# Antibody Fv design against a Caudoviricetes helix-turn-helix protein

The target is a helix-turn-helix DNA binding domain protein from Caudoviricetes.

Target sequence: METTWTDDTPDNSTIGRTPAQIEALIDELKANPGKWAVYSEHVSRGAARQRVHSLKSSPSYADYPLIWRTKRTEPGNVHAPVQVLVCWAAE

Starting Fv, numbered sequentially along each chain: VH: QVQLQQPGTDLVKPGASVKLSCKASGYFFTDDDIHWVKQRPGQGLEWIGNIDPAEDVINQNEKFKNKATLTVDKSSSTAYMHLSSLTSEDSAVYYCAILSKGVRYWGQGTTLTVSS VL: DIVMTQSQKFMSTSVGDRVSVTCKASQNVGSYLAWYQQKPGQSPKALIYSASNRASGVPDRFTGSGSGTDFTLTISDVQSEDLTEYFCEQSHSTPFTFGGGTKLEIK

Predicted starting complex, target first:
């Protein structure tokens, strides 16, 4: 599975849930501190917020210095999906 | 229960400004946009604009771009609409609302009277 | 701006009847169409969202239909409390726009 990065920094794709995919995501984030990746996409900000809540407490992610954000895919468009973004904290 | 609380009335003089408030409760404030709507007797409903409180992004009806300014205070879960240079044409009921797919909540409205 | 037209400003009906209120959009709005009820002195109350989905707590006698440009709110078995005003609203594009309203009256 390929990591999608945003450019507020690199290219975007959705990251899957297998242990191998999680390990690959973590390795890529750690190698690119401060860069934001698209983790998932949701129909609403509430759905995205719920996903962030569960991801922050997940044993797969909880011990890494990760920052999670939500962002509407098209600013100002009330119908646009909302992304969950993840970043390895810089410094 | 989602609630949007608005003061019931406000009386102001022509040429003045007013800041109308909309206090939200019963949901995560940054989850949904706040919309503002004007209703004059016999003239129906006019959408003024909306604000995304998570990202502070505003869409505004061109008709109101020099009349209304939309802001939020996330710490108090309150949306505001500032109306300037008031005339009798601004006398109306002003609603705040959540107008999301599957979610439609309206405040009770503020009746604004602009009177000499 | 998308103009929402409710061609009948007044409709006469009787308790127990079936009545249909229509709304036409000047452009395709897909299913981004809501119907509201508004009683004198009250804020709008949502009846239908996404053209055909009943809002929570709305009786089954209210149904919405249509897509694109032509929409209908149907009230079966009209009750005395239904004799009030109805508006459509498009939320496809900003500015959001409303129909001019249709007032249901006792015949």
């Amino acid at each position: 599975m390929e990591t999608t990065w945003t450019d507020d920094t690199p290219d975007n794709s959705t990251i899957g849930r297998t242990p191998a995919q999680i390990e690959a995501l973590i390795d890529e984030l750690k190698a690119n501190p401060g860069k934001w990746a698209v983790y998932s996409e949701h129909v609403s900000r509430g759905a995205a917020r719920q996903r962030v809540h569960s991801l922050k407490s997940s044993p797969s992610y909880a011990d890494y210095p990760l920052i999670w954000r939500t962002k509407r895919t098209e600013p100002g468009n009330v119908h646009a999906p909302v992304q969950v973004l993840v970043c390895w904290a810089a410094e | 229960q989602v609630q949007l609380q608005q003061p019931g009335t406000d009386l102001v003089k022509p040429g003045a400004s007013v800041k109308l408030s909309c206090k939200a409760s019963g949901y995560f404030f940054t989850d949904d946009d706040i919309h503002w709507v004007k209703q004059r007797p016999g003239q129906g409903l006019e959408w003024i604009g909306n604000i995304d409180p998570a990202e502070d992004v505003i869409n505004q009806n061109e008709k109101f771009k020099n009349k209304a300014t939309l802001t939020v205070d996330k710490s108090s879960s309150t949306a505001y609409m500032h109306l300037s240079s008031l005339t009798s044409e601004d006398s109306a009921v002003y609603y705040c609302a959540i107008l999301s797919k599957g979610v439609r909540y309206w405040g009770q409205g503020t009746t604004l009277t602009v009177s000499s | 701006d998308i103009v929402m037209t409710q061609s009948q400003k007044f409709m006469s009906t009787s308790v127990g009847d079936r009545v249909s209120v229509t709304c036409k959009a000047s452009q395709n709005v897909g299913s981004y169409l809501a119907w509201y009820q508004q009683k004198p002195g009250q804020s709008p109350k949502a009846l239908i969202y996404s053209a055909s989905n009943r809002a929570s707590g709305v009786p089954d006698r209210f149904t919405g239909s249509g897509s694109g440009t032509d929409f209908t709110l149907t009230i079966s078995d009209v009750q005395s409390e239904d004799l009030t005003e109805y508006f459509c609203e498009q939320s496809h594009s900003t500015p959001f726009t409303f129909g001019g309203g249709t007032k249901l009256e006792i015949k």

All structures and binding effects described here are computed, not measured.

## The heavy-chain loops and the target's arginines

The first mutant combines heavy F28Q and T30W. In the starting design, which serves as the reference, F28 rests against target R49 and T30 grazes target R45. The pair is predicted to be very harmful, and no reliable binding pose emerges. Lost aromatic packing or crowding by tryptophan could be responsible.

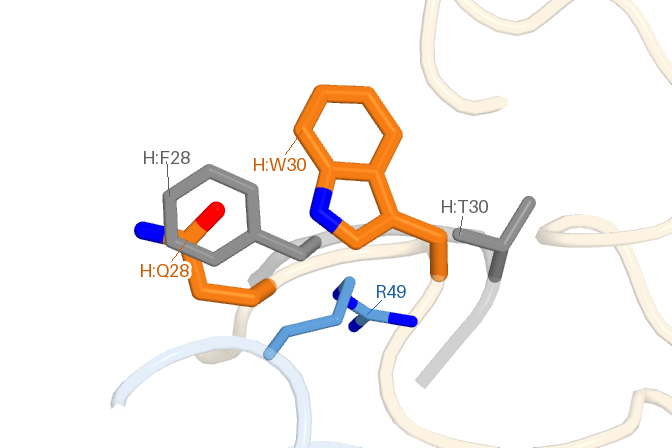
Heavy F28Q and T30W near target R49, with old side chains in gray, new ones in orange and target residues in blue. In every panel, a dashed line is a polar contact in that particular model; some don't hold up in repeat predictions, and the text doesn't count them.

Heavy D31Y and D52N come next, with light S91Q. D31 forms a salt bridge with target R49, D52 with R45 and R72, and the backbone of S91 hydrogen-bonds to target H79. The predicted harm is severe, again leaving the pose uncertain. Neither tyrosine nor asparagine supplies the negative charge that complements these arginines.

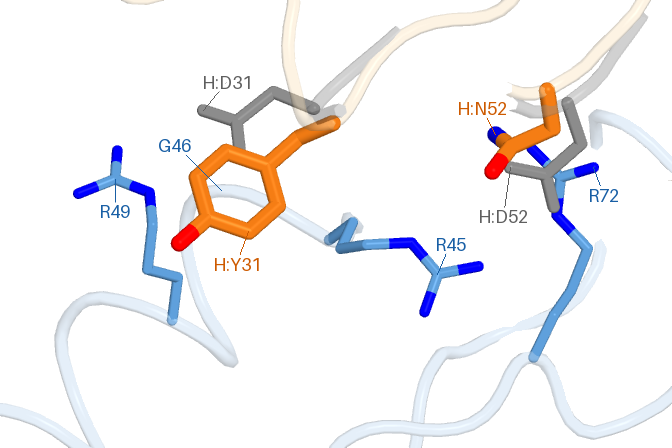
Heavy D31Y and D52N, overlaid on the reference pose, with target R45, R49 and R72.

Another mutant joins heavy E55R and N59L to light S91Y, revisiting the H79 contact. E55 pairs with target R45 and K71 and hydrogen-bonds to the R72 backbone, while N59 bonds to the backbone of target G76. This combination is predicted to be highly harmful and cannot be placed with confidence. Arginine is probably repelled by this basic patch, and leucine's side chain cannot hydrogen-bond.

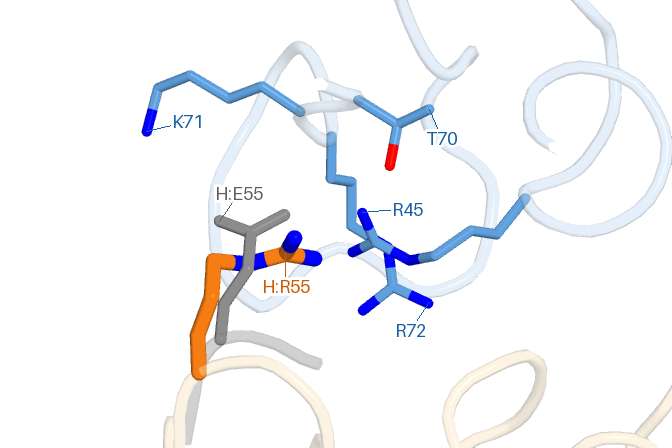
Heavy E55R, overlaid on the reference pose, with target R45, K71 and R72.

Heavy D31Y and D52S alter the aspartates facing R49, R45 and R72 while leaving the light chain intact. Great harm is predicted, with no dependable pose. Changing these acids is thus enough to disrupt the modelled complex, although their separate shares are unknown.

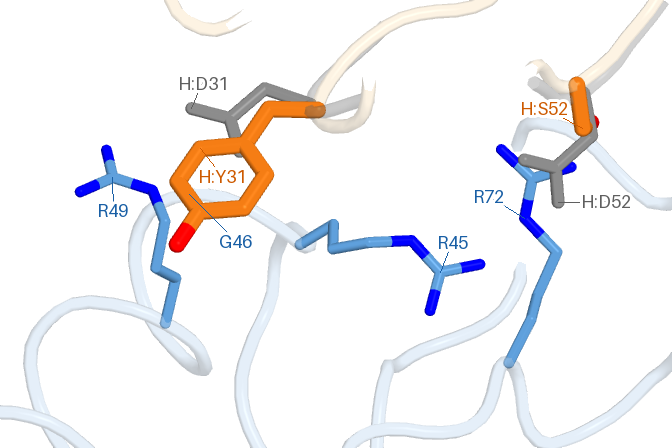
Heavy D31Y and D52S, overlaid on the reference pose, with target R45, R49 and R72.

Heavy D33F replaces another acid, one that forms a salt bridge with target R72. The edit is predicted to be helpful, and this mutant becomes the reference. F33 packs against R72, G76 and V78, while heavy E55 gives up its bridge to K71. Where the target's strand meets its loop, broad nonpolar contact seems to be worth more than the charge pairing it displaces.

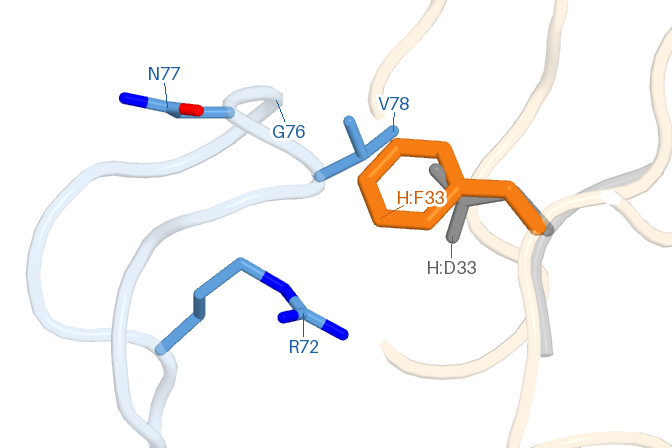
Heavy D33F with target R72, G76, N77 and V78.

## The target's E74–H79 loop and the flanking contacts

Light F96L shrinks a CDR-L3 side chain that lies against target V78. It is predicted to be harmful. Leucine keeps no steady contact with the target, suggesting that hydrophobicity is insufficient without the ring's reach.

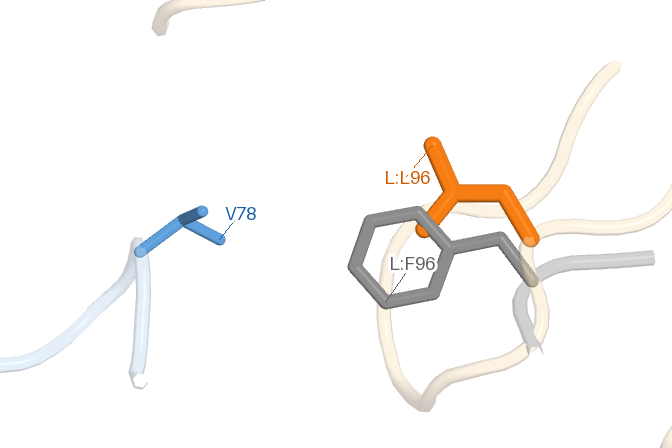
Light F96L with target V78.

Heavy D31W and E55F are combined with light Y32Q. In the reference, D31 touches target G46 and pairs with R49, E55 engages R45 and the R72 backbone, and Y32 leans on target H79. The prediction is one of severe harm, without a credible pose. Bulky rings probably substitute poorly for these acids, though losing the tyrosine may also matter.

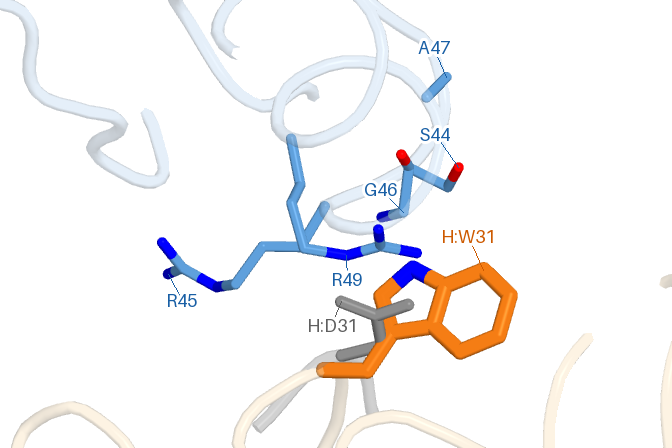
Heavy D31W, overlaid on the reference pose, with target R45, G46 and R49.

Heavy D32Y and light T94K change residues that have no steady target contact. Together they are predicted to be very harmful. Neither new side chain engages the target, and heavy E55 stops packing on R45. The contacts explain little of so large an effect; tyrosine might disturb the shape of CDR-H1.

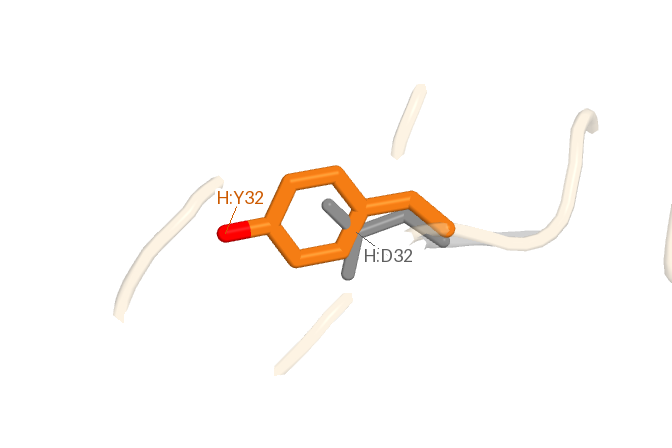
Heavy D32Y, with no target residue near enough to draw.

Light T94K returns alongside light G30D and P95I, all at positions lacking steady contact. This mutant is predicted to be helpful and takes over as the reference. K94 now forms a salt bridge with target E74, hydrogen-bonds to the P75 backbone and packs along E74, G76 and N77; D30 and I95 remain out of contact. Removing the neighboring proline may let lysine reach the loop, but no edit can be credited alone.

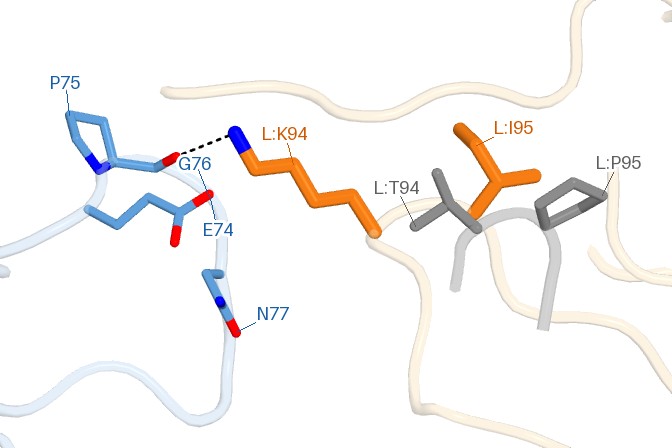
Light T94K and P95I with target E74, P75, G76 and N77.

The next mutant carries heavy E55Q, at the acid paired with R45, and light Y32L, at the ring against H79. Its predicted effect is harmful. Q55 hydrogen-bonds to R45 and the R72 backbone but loses the salt bridge and packing, while L32 still touches H79. The missing charge is a likely cause, with the lost ring possibly contributing.

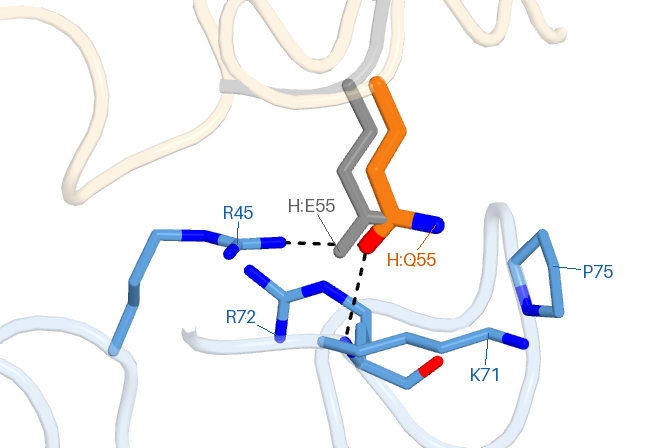
Heavy E55Q with target R45, K71, R72 and P75.

Heavy F33D and I34M accompany light K94Y. F33 covers R72, G76 and V78, I34 has no steady contact, and K94 holds the loop around E74. The set is predicted to be strongly harmful. D33 forms salt bridges with R45 and R72, M34 stays out of contact, and Y94 touches only G76. The added charge pairing apparently cannot repay the weakened hold on the loop.

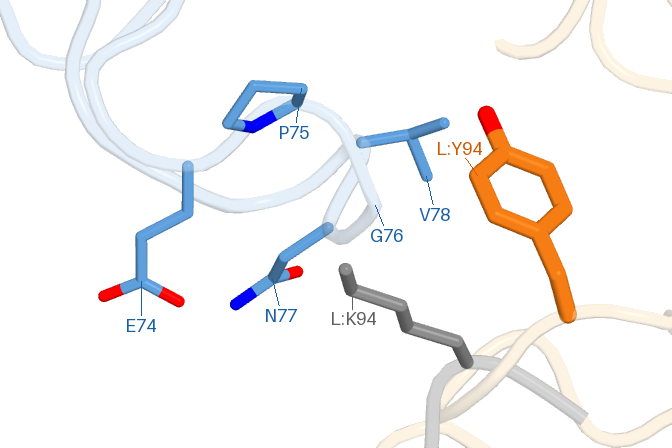
Light K94Y with target E74, P75, G76, N77 and V78.

Light Y32W enlarges the ring beside target H79. The edit is predicted to be harmless but no better, so the reference keeps tyrosine. Tryptophan packs on the same histidine, and its extra surface finds no new partner.

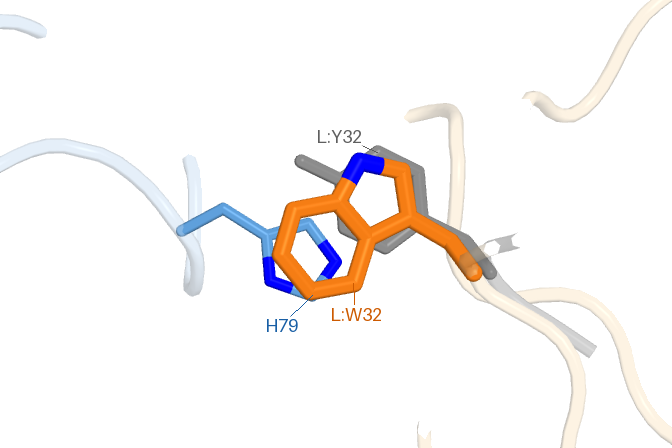
Light Y32W with target H79.

## CDR-H1 and the heavy and light CDR3 loops

Heavy F28K and D31S change the ring and the acid that meet target R49. A very harmful effect is predicted. K28 still packs on R49 and heavy T30 gains a hydrogen bond to it, but S31 only brushes R45, G46, R49 and R72. Removing an acid while adding a base probably makes this loop a poor electrostatic match for the helix.

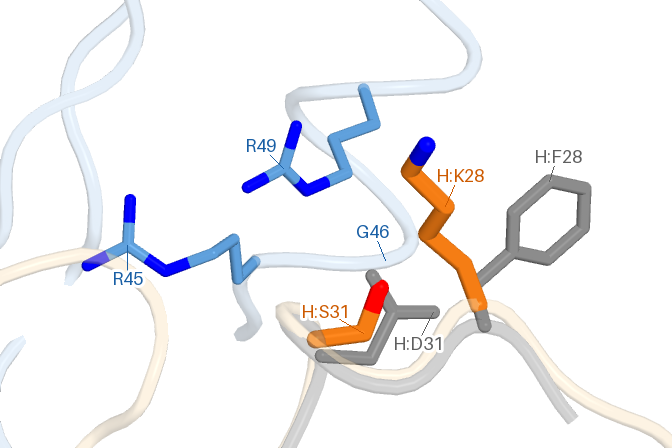
Heavy F28K and D31S with target R45, G46 and R49.

Heavy I34M is now paired with heavy L99D, in CDR-H3; neither original residue steadily touches the target. The pair is predicted to be helpful, giving a new reference. M34 and D99 make no steady contact either, so direct interactions do not explain the gain. Better loop support or added negative charge near a basic surface are possibilities.

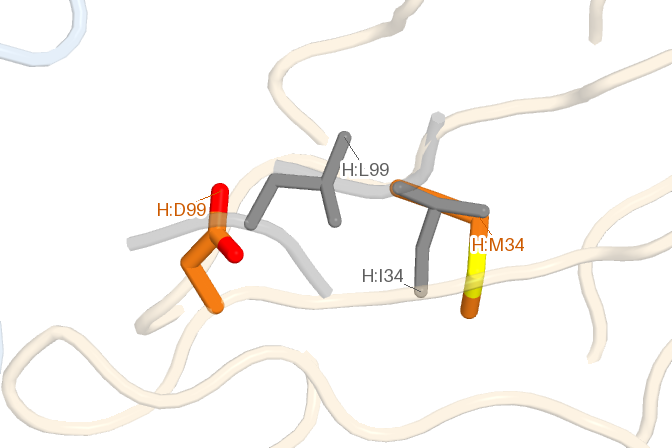
Heavy I34M and L99D, with no target residue near enough to draw.

Heavy F28P and N59R alter the packing on R49 and the hydrogen bond to the G76 backbone. This mutant is predicted to be harmful. P28 still touches R49, as heavy D31 now does through packing too. R59 pairs with target E74, bonds to the P75 and G76 backbones and packs on G76 and N77, but light K94 loses its hold on E74 and P75. The arginine seems largely to take over the lysine's partners, while proline may strain CDR-H1.

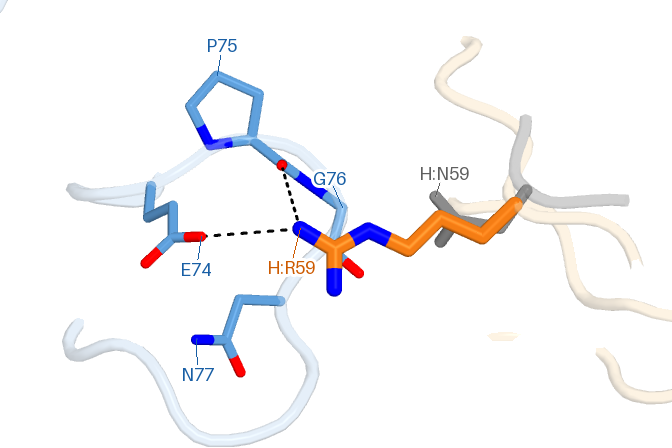
Heavy N59R with target E74, P75, G76 and N77.

Heavy D31Q and light S91G act on the R49 salt bridge and the backbone bond to H79. They are predicted to be severely harmful, and the pose becomes unreliable. Glutamine lacks the charge, and glycine may loosen CDR-L3 even though it retains the backbone atoms.

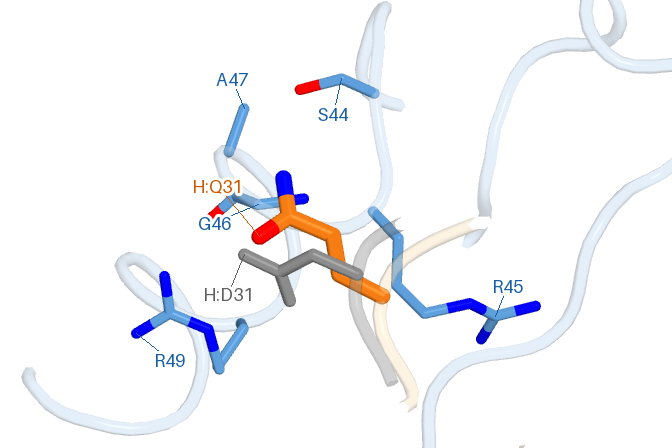
Heavy D31Q, overlaid on the reference pose, with target R45, G46 and R49.

Heavy F28L, D31N and E55D are conservative edits to residues that engage R49, R45 and the R72 backbone. The predicted harm is large. L28 packs on R49, and N31 and heavy T30 hydrogen-bond to it, but the salt bridge is gone. D55 merely grazes P75, and light K94 stops packing on E74. Hydrogen bonds appear not to replace charge at position 31, and aspartate seems too short at position 55.

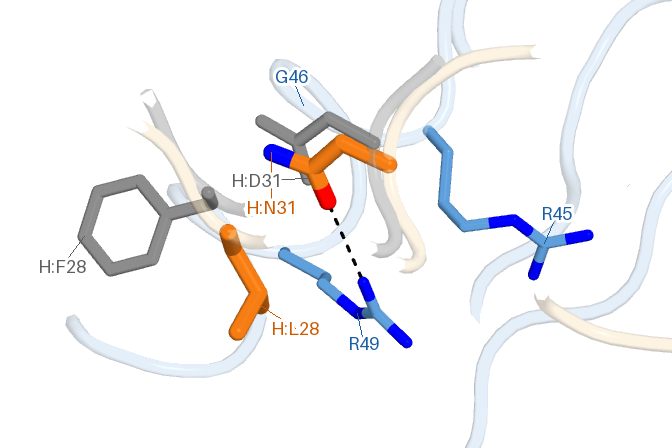
Heavy F28L and D31N with target R45, G46 and R49.

Light F96I puts a branched side chain in place of the ring against target V78. It is predicted to be harmful. Like leucine, isoleucine loses steady contact, and new packing of heavy F33 on N77 evidently does not compensate.

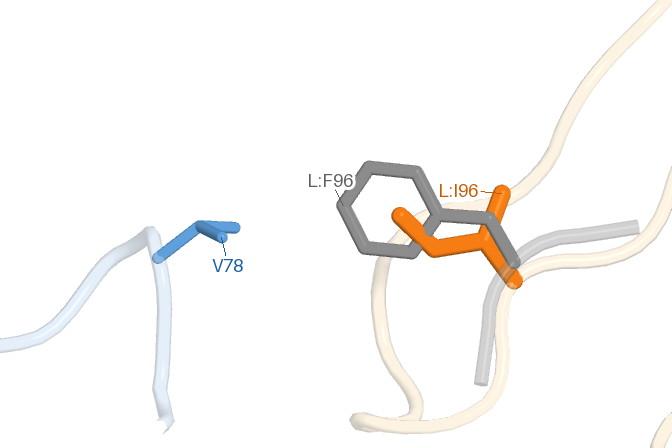
Light F96I with target V78.

## The resulting interface

The best design carries heavy D33F, I34M and L99D with light G30D, T94K and P95I. It is predicted to be a large improvement on the start, with a confidently modelled interface.

Final Fv: VH: QVQLQQPGTDLVKPGASVKLSCKASGYFFTDDFMHWVKQRPGQGLEWIGNIDPAEDVINQNEKFKNKATLTVDKSSSTAYMHLSSLTSEDSAVYYCAIDSKGVRYWGQGTTLTVSS VL: DIVMTQSQKFMSTSVGDRVSVTCKASQNVDSYLAWYQQKPGQSPKALIYSASNRASGVPDRFTGSGSGTDFTLTISDVQSEDLTEYFCEQSHSKIFTFGGGTKLEIK

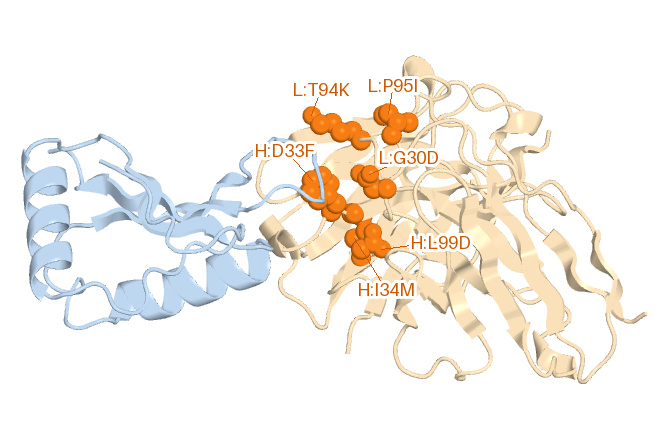
The whole final complex, with the target in pale blue, the binder in pale orange and side chains that differ from the start as orange spheres.

Against target R45, R49 and R72, the predictions favor acids at heavy D31, D52 and E55, the last with glutamate's length, and retention of heavy F28 beside R49. Every mutant altering these positions fares worse, although each carries several edits. Charge pairing is not always preferred: at heavy position 33, phenylalanine spanning R72, G76 and V78 outperforms aspartate.

Along the target's loop, the predictions favor light F96 against V78, tyrosine or tryptophan at light position 32 against H79, and light K94 against E74, in the company of light D30 and I95. Heavy N59 and light S91 retain their hydrogen bonds to G76 and H79. The changes to avoid are neutralizing or reversing the charges at heavy positions 31, 52 and 55, replacing light F96 with a smaller aliphatic residue and, more tentatively, adding bulk at heavy position 32 or a second base that competes for E74.